# Shaping a nanobody against PurS

The starting design was a 125-residue nanobody with no reliably predicted position on its target, the PurS subunit of phosphoribosylformylglycinamidine synthase from a Thermoplasmata archaeon. Every structure and outcome here was computed rather than measured.

Target sequence: MDPTQRTVRIEVRVSLKPGVMDAEAESVEKALGLLAISPTPVVQTARIYDLEFSGVTVEEARRLAQEAVDRLLANPVVHRVSVRADPG

Starting nanobody: QVQLVESGGGSVQAGGSLRLSCAASGYTSDLLTFGWFRQAPGKEREGVAALRRFTGKTYYADSVKGRFTVSLDNAKNTVYLQMNSLKPEDTALYYCAASDWLGANGLEPDEYEYWGQGTQVTVSA

Modelled complex:
């Protein structure tokens, strides 16, 4: 496979830490109940960044994605973050 | 399912060294953070050292900085804690932990989903 044509996709999922109030999720739960969606689900929100890298290995893409999280994509006080390679 | 098994604990005199190992098995490909914790009798479990898998960043409790070193052998899925210049106050049950998530610095127990059974370290005066 020609490395210059290879892309690697990394999914970064930013969500709130356990115990941090998710006001948007609580509002959605309430609204679903008022709409008679039953049983009403427990809701959590998250932000997904799909990162597409060219010309790097999967391991380097994971490292760069974690660096992006550390420098930009998340606030470590309130967020937890998963970083997963797209199986393709 | 991820399983963590610690080994390498034991008794040592103050000033000595021990190296703890934690072998991870099962579905380990999404693990992002490894941590070492300890709990002495009558005390709460505290974070000792943590390592982020792919960046290699490490974090240490102030009480162990310069004495303890955490490292990872990705090929063996094994995380290590090298403990030098041991003191009687380092006596505790030491736990390995792992997480699918990146948190703050990896030194808080609630950042971790998977835990080992612990290995005892005893440091005599």
């Amino acid at each position: 496979m020609d490395p210059t044509q290879r892309t690697v996709r990394i999914e970064v999922r930013v969500s709130l830490k356990p115990g941090v109030m998710d006001a948007e999720a609580e509002s959605v739960e309430k609204a679903l109940g008022l709409l008679a969606i039953s049983p009403t689900p427990v809701v959590q929100t998250a932000r997904i960044y799909d990162l597409e890298f060219s010309g790097v290995t999967v391991e380097e893409a994971r490292r760069l994605a974690q660096e992006a999280v550390d420098r930009l994509l998340a606030n470590p006080v309130v967020h937890r973050v998963s970083v997963r390679a797209d199986p393709g | 399912q991820v399983q963590l098994v610690e080994s390498g604990g034991g008794s040592v005199q103050a000033g000595g060294s021990l190296r703890l190992s934690c072998a991870a098995s099962g579905y380990t490909s999404d693990l992002l953070t490894f941590g070492w914790f300890r709990q002495a009798p009558g005390k709460e479990r505290e974070g000792v050292a943590a390592l982020r898998r792919f960046t290699g960043k490490t974090y240490y409790a102030d009480s162990v900085k310069g004495r303890f070193t955490v490292s990872l052998d990705n090929a063996k899925n094994t995380v290590y804690l090298q403990m030098n210049s041991l003191k009687p106050e380092d006596t505790a049950l030491y736990y390995c932990a792992a997480s699918d998530w990146l948190g703050a610095n990896g030194l808080e127990p609630d950042e971790y989903e998977y835990w080992g059974q612990g290995t005892q370290v005893t440091v005599s005066a």

Residues are numbered sequentially along each chain, without an antibody scheme, and all substitutions were in the binder.

## Across the three CDRs

The first mutant carried L32N in CDR1, where Leu32 had no assignable partners. It ranked lower. With a polar amide in place of the hydrophobic side chain, the pose remained uncertain, so contacts offered no explanation.

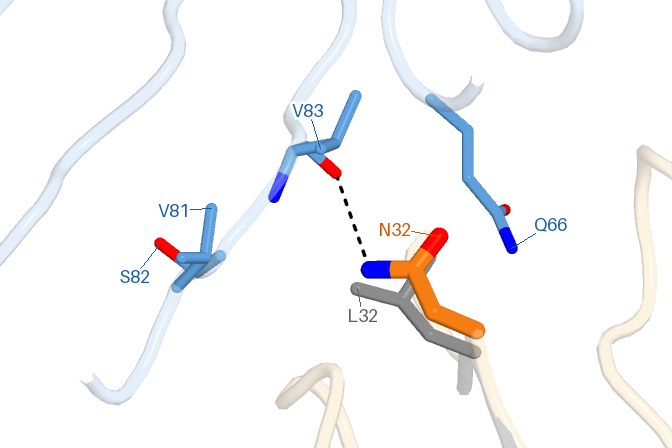
L32N near target Gln66, Val81, Ser82 and Val83, with the old side chain gray, the new one orange and target residues blue. Throughout, dashed lines are the polar contacts of just the one model drawn; the text goes by what most predictions agree on, which may be fewer bonds.

L32A+T55I shortened that leucine and made Thr55 in CDR2, also without known partners, more hydrophobic. The ranking hardly moved. No dependable pose emerged, and the substitutions may have been neutral or may have offset each other.

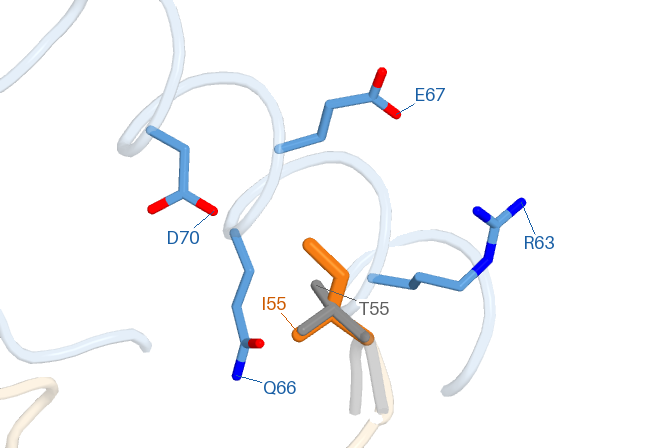
T55I near target Arg63, Gln66, Glu67 and Asp70.

F54R+W101F changed two aromatics of undefined contacts, Phe54 in CDR2 and Trp101 in CDR3. This mutant ranked below the start. Its placement was unclear, and the added charge could not be judged apart from the smaller ring.

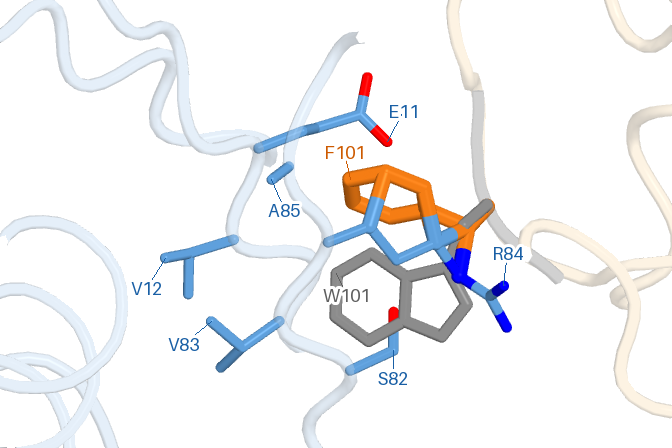
W101F, with the old binder laid onto the new pose, near target Glu11, Val12 and Ser82 through Ala85.

F54L altered the same phenylalanine alone, and it too ranked lower. There was still no trustworthy pose, but since leucine is also hydrophobic, the ring's size or shape may have mattered.

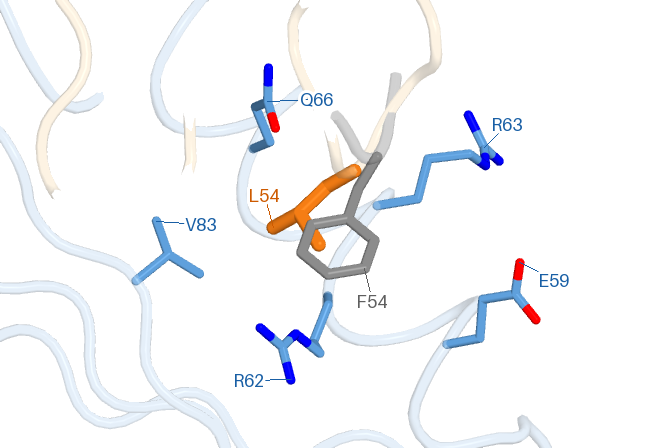
F54L near target Glu59, Arg62, Arg63 and Gln66.

F54Y+L102E added a hydroxyl to that ring and replaced Leu102, as yet unplaced in CDR3, with an acid. The result was a lower rank. Both substitutions added polarity, but the unresolved pose left the cause open.

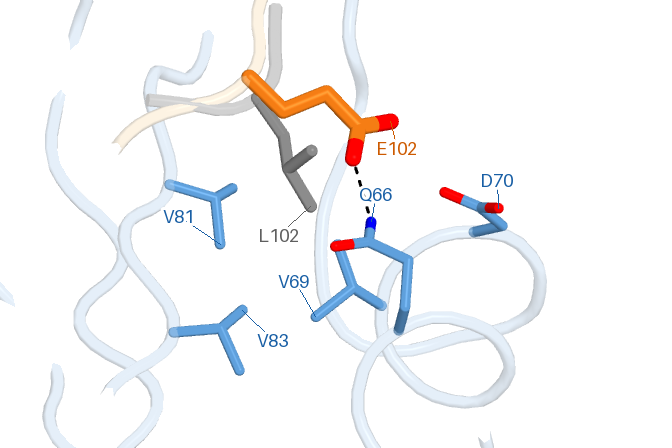
L102E near target Gln66, Val69, Asp70, Val81 and Val83.

D30G removed the side chain of Asp30 in CDR1, whose partners were likewise unknown. It ranked lower, leaving the start as the incumbent, the best design so far. Lost charge or a looser backbone could have been responsible, though no firm pose supported either idea.

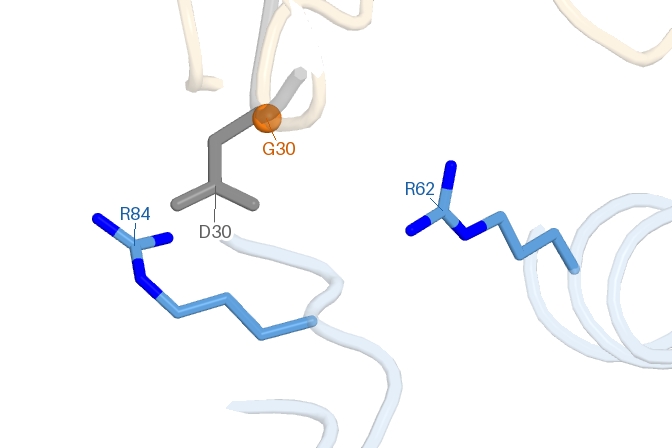
D30G near target Arg62 and Arg84.

S29E+A104D put acids at Ser29 in CDR1 and Ala104 in CDR3, neither of which had defined contacts. The mutant ranked higher and became the incumbent. A credible pose appeared, with Glu29 in a backbone hydrogen bond to target Arg62 and Asp104 grazing target Lys17 and Pro76. Negative charge plausibly suited these basic surroundings, although neither substitution was tested alone.

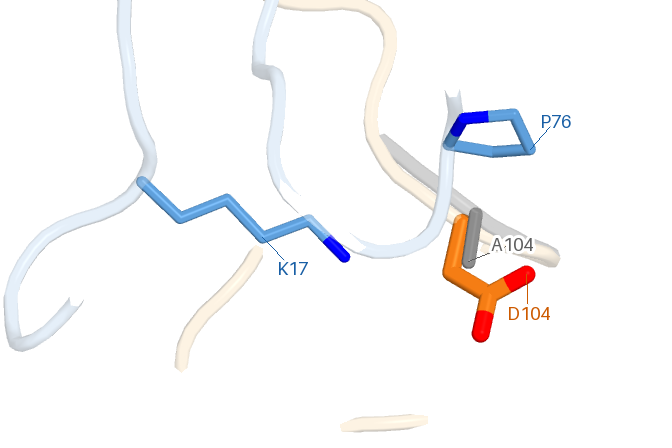
A104D near target Lys17 and Pro76.

## The target's strand and helix

L32N was then tried on this incumbent, where Leu32 rested against Ser82 and Val83 of a target strand. Again it ranked lower. The pose became uncertain, suggesting that asparagine could not replace leucine's nonpolar packing.

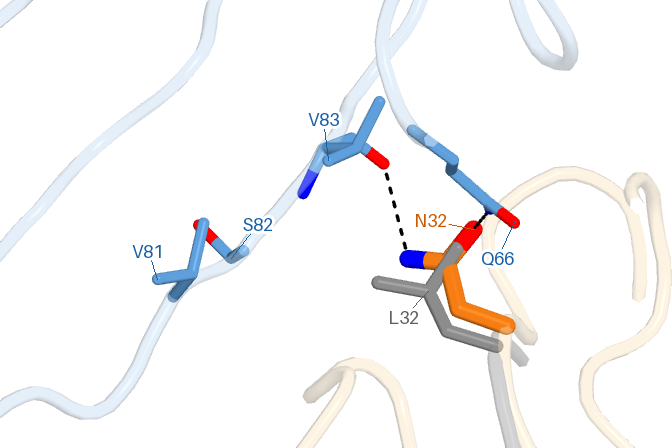
L32N near target Gln66, Val81, Ser82 and Val83.

T55I+G103T changed Thr55, which lay against Gln66 of the target helix, and Gly103, which only brushed target Pro76 and His79. The pair ranked higher and was carried forward. Ile55 covered target Arg63, Gln66 and Glu67, while Thr103 found no consistent partner. Target Gln66 lost its contact with binder Phe54 but gained a hydrogen bond from binder Arg52 and a backbone one from Arg53. Binder Leu102 also picked up target Val81. Isoleucine may have suited the hydrocarbon stems of the helix's side chains, but the credit could not be divided.

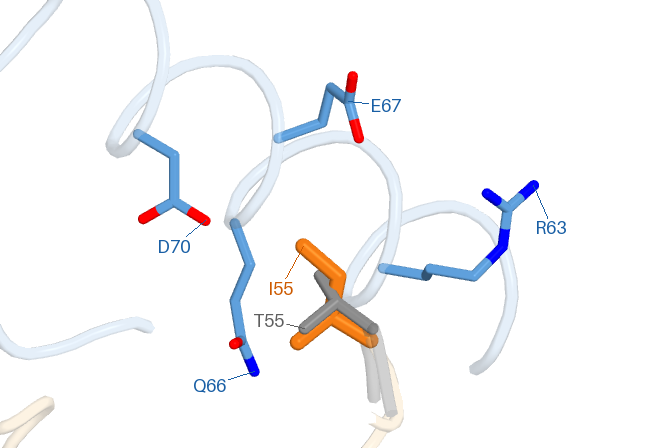
T55I near target Arg63, Gln66, Glu67 and Asp70.

I55P replaced the isoleucine lying across target Arg63, Gln66 and Glu67. This ranked far lower, and the binder could no longer be placed reliably. Proline restricts the backbone and lacks an amide hydrogen, so it probably distorted CDR2 besides giving up packing.

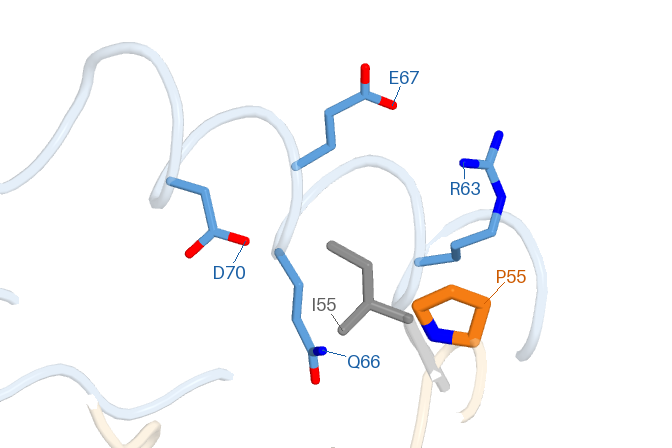
I55P near target Arg63, Gln66, Glu67 and Asp70.

## The base of CDR1 and the middle of CDR3

T33V exchanged a hydroxyl for a methyl at Thr33, which had no lasting contact with the target. It ranked higher and was kept. Val33 had no steady partner either, and binder Leu102 lost its packing against target Val83. The contacts did not explain the gain; better support for the loops was one possibility.

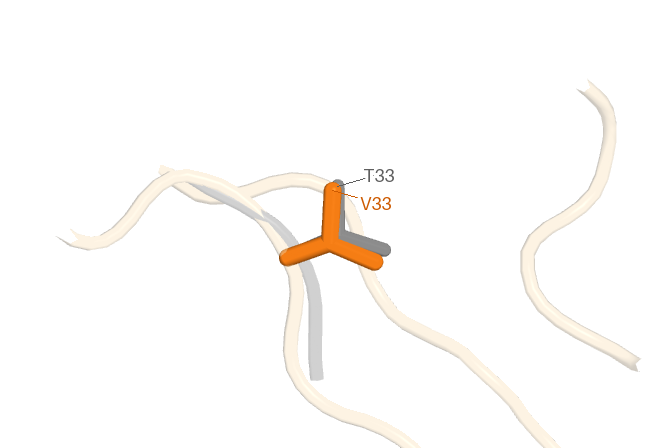
T33V, with no target residue close enough to be drawn.

L102I moved the branch point of Leu102, which leaned on target Gln66 and shared a backbone-to-backbone hydrogen bond with target Val81. A higher rank made this the new incumbent. Ile102 kept both interactions, so the contacts gave no clear reason. Beta-branched residues favor extended backbones, which might have steadied the pairing with the strand.

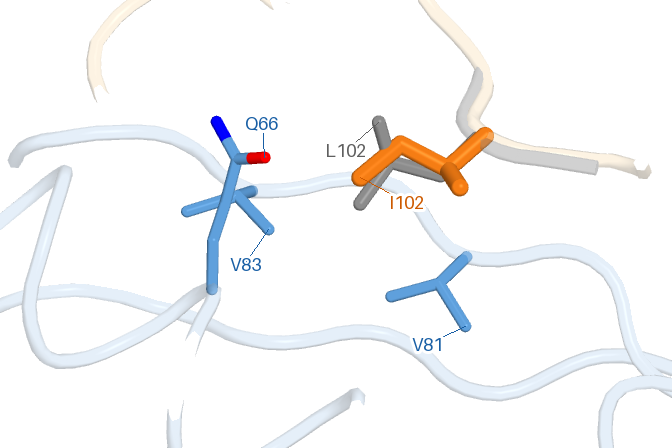
L102I near target Gln66, Val81 and Val83.

## The CDR1 and CDR2 faces

D30E+L32S lengthened Asp30, which lay against target Arg84 in a salt bridge, and shrank Leu32, which covered target Ser82 and Val83. The mutant ranked far below the incumbent. Glu30 still touched target Arg84, but bridged to Arg62 and hydrogen-bonded to the Ala85 backbone, while binder Asp100 took up the bridge to Arg84. Ser32 scarcely reached target Val83. The new polar contacts apparently could not make up for lost packing, though either substitution might have contributed.

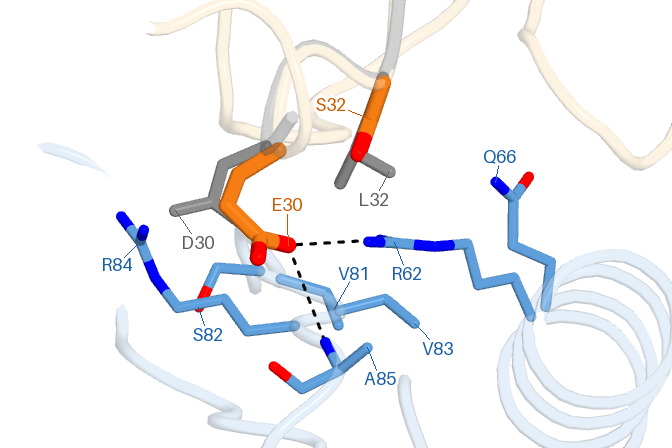
D30E+L32S near target Arg62, Gln66 and Val81 through Ala85.

F54I removed the ring that lay across target Glu59, Arg62 and Arg63. It ranked much lower. Ile54 touched target Arg62, Arg63 and Gln66 but missed Glu59. Binder Ile55 also lost target Arg63, and binder Lys57 lost its salt bridge to target Asp70. As the earlier leucine had hinted, hydrophobicity alone seemed insufficient: a flat ring probably fitted the arginines better and held the rest of CDR2 in place.

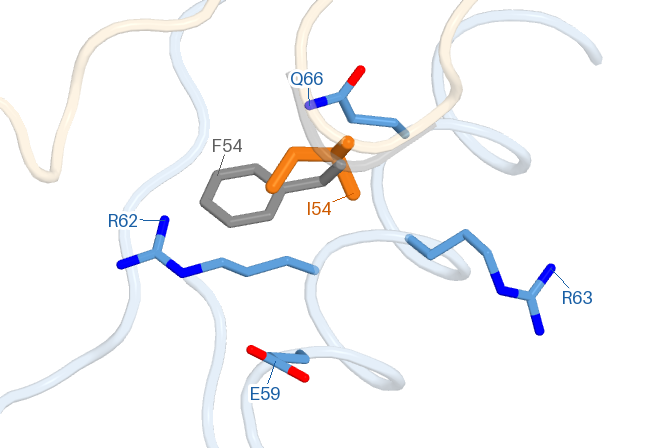
F54I near target Glu59, Arg62, Arg63 and Gln66.

R52G stripped the side chain from Arg52, which hydrogen-bonded to target Gln66 and formed a salt bridge with target Asp70. The rank fell steeply, and no reliable pose remained. Glycine could supply neither interaction and may also have loosened the loop.

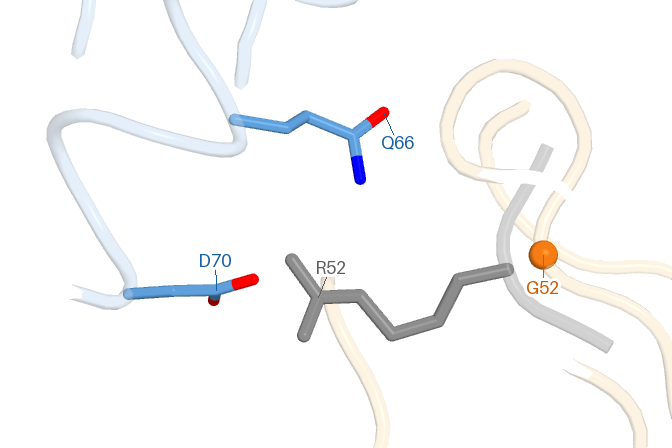
R52G near target Gln66 and Asp70.

L32Y put a larger, aromatic residue where Leu32 met target Ser82 and Val83. It ranked lower. Tyr32 pressed against target Arg62, Gln66 and Val83, hydrogen-bonding to Arg62 and the Val83 backbone. Binder Asp30 and Asp100 gained salt bridges to target Arg62 and Arg84, respectively, but binder Thr103 lost a backbone hydrogen bond to target Lys17. The bulkier ring may have shifted the binder at a cost that the added contacts did not repay.

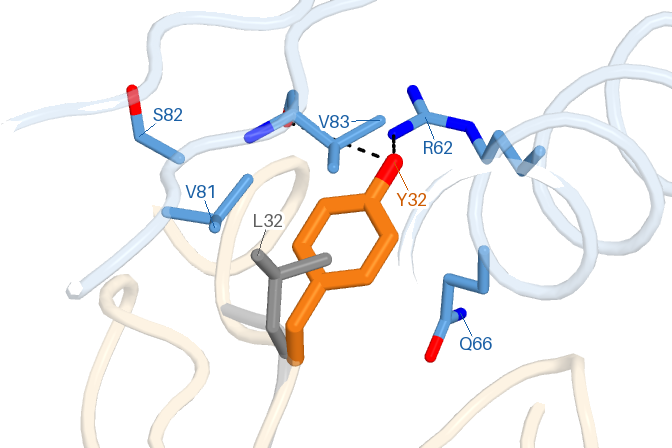
L32Y near target Arg62, Gln66, Val81, Ser82 and Val83.

## The whole interface

The best design was the incumbent established by L102I, carrying S29E+T33V+T55I+L102I+G103T+A104D. It ranked far higher than the start, and its interface was confidently predicted.

Final nanobody: QVQLVESGGGSVQAGGSLRLSCAASGYTEDLLVFGWFRQAPGKEREGVAALRRFIGKTYYADSVKGRFTVSLDNAKNTVYLQMNSLKPEDTALYYCAASDWITDNGLEPDEYEYWGQGTQVTVSA

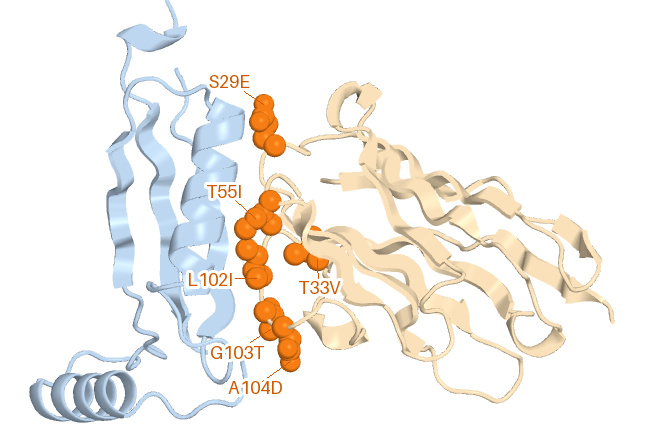
The final complex, with the target pale blue, the binder pale orange and side chains that differ from the start as orange spheres.

The predictions favored a binder spanning the target's helix and neighboring strand. On the helix side, they favored an aromatic Phe54 over target Glu59, Arg62 and Arg63, with a hydrophobic Ile55 beside it. The binder's basic Arg52 and Lys57 paired with target Asp70, while Arg52 and the Arg53 backbone engaged target Gln66.

Along the strand, they favored a medium-sized, nonpolar Leu32 on target Ser82 and Val83, and a beta-branched Ile102 pairing its backbone with target Val81. The binder's broad Trp101, never changed alone, covered target Arg13, Ser15 and Arg80 through Ser82. Around the rim, the binder's acidic Glu29, Asp30 and Asp104 met target Arg62, Arg84 and Lys17, respectively, and binder Thr103 lay against target Lys17 and Arg80. Away from the target, valine was preferred to threonine at binder position 33.

Within the binder, the predictions argued against polar or oversized residues at 32, aliphatic replacements at 54, proline at 55 and glycine at 30 or 52. They favored preserving a close fit over adding polar contacts that disturbed it.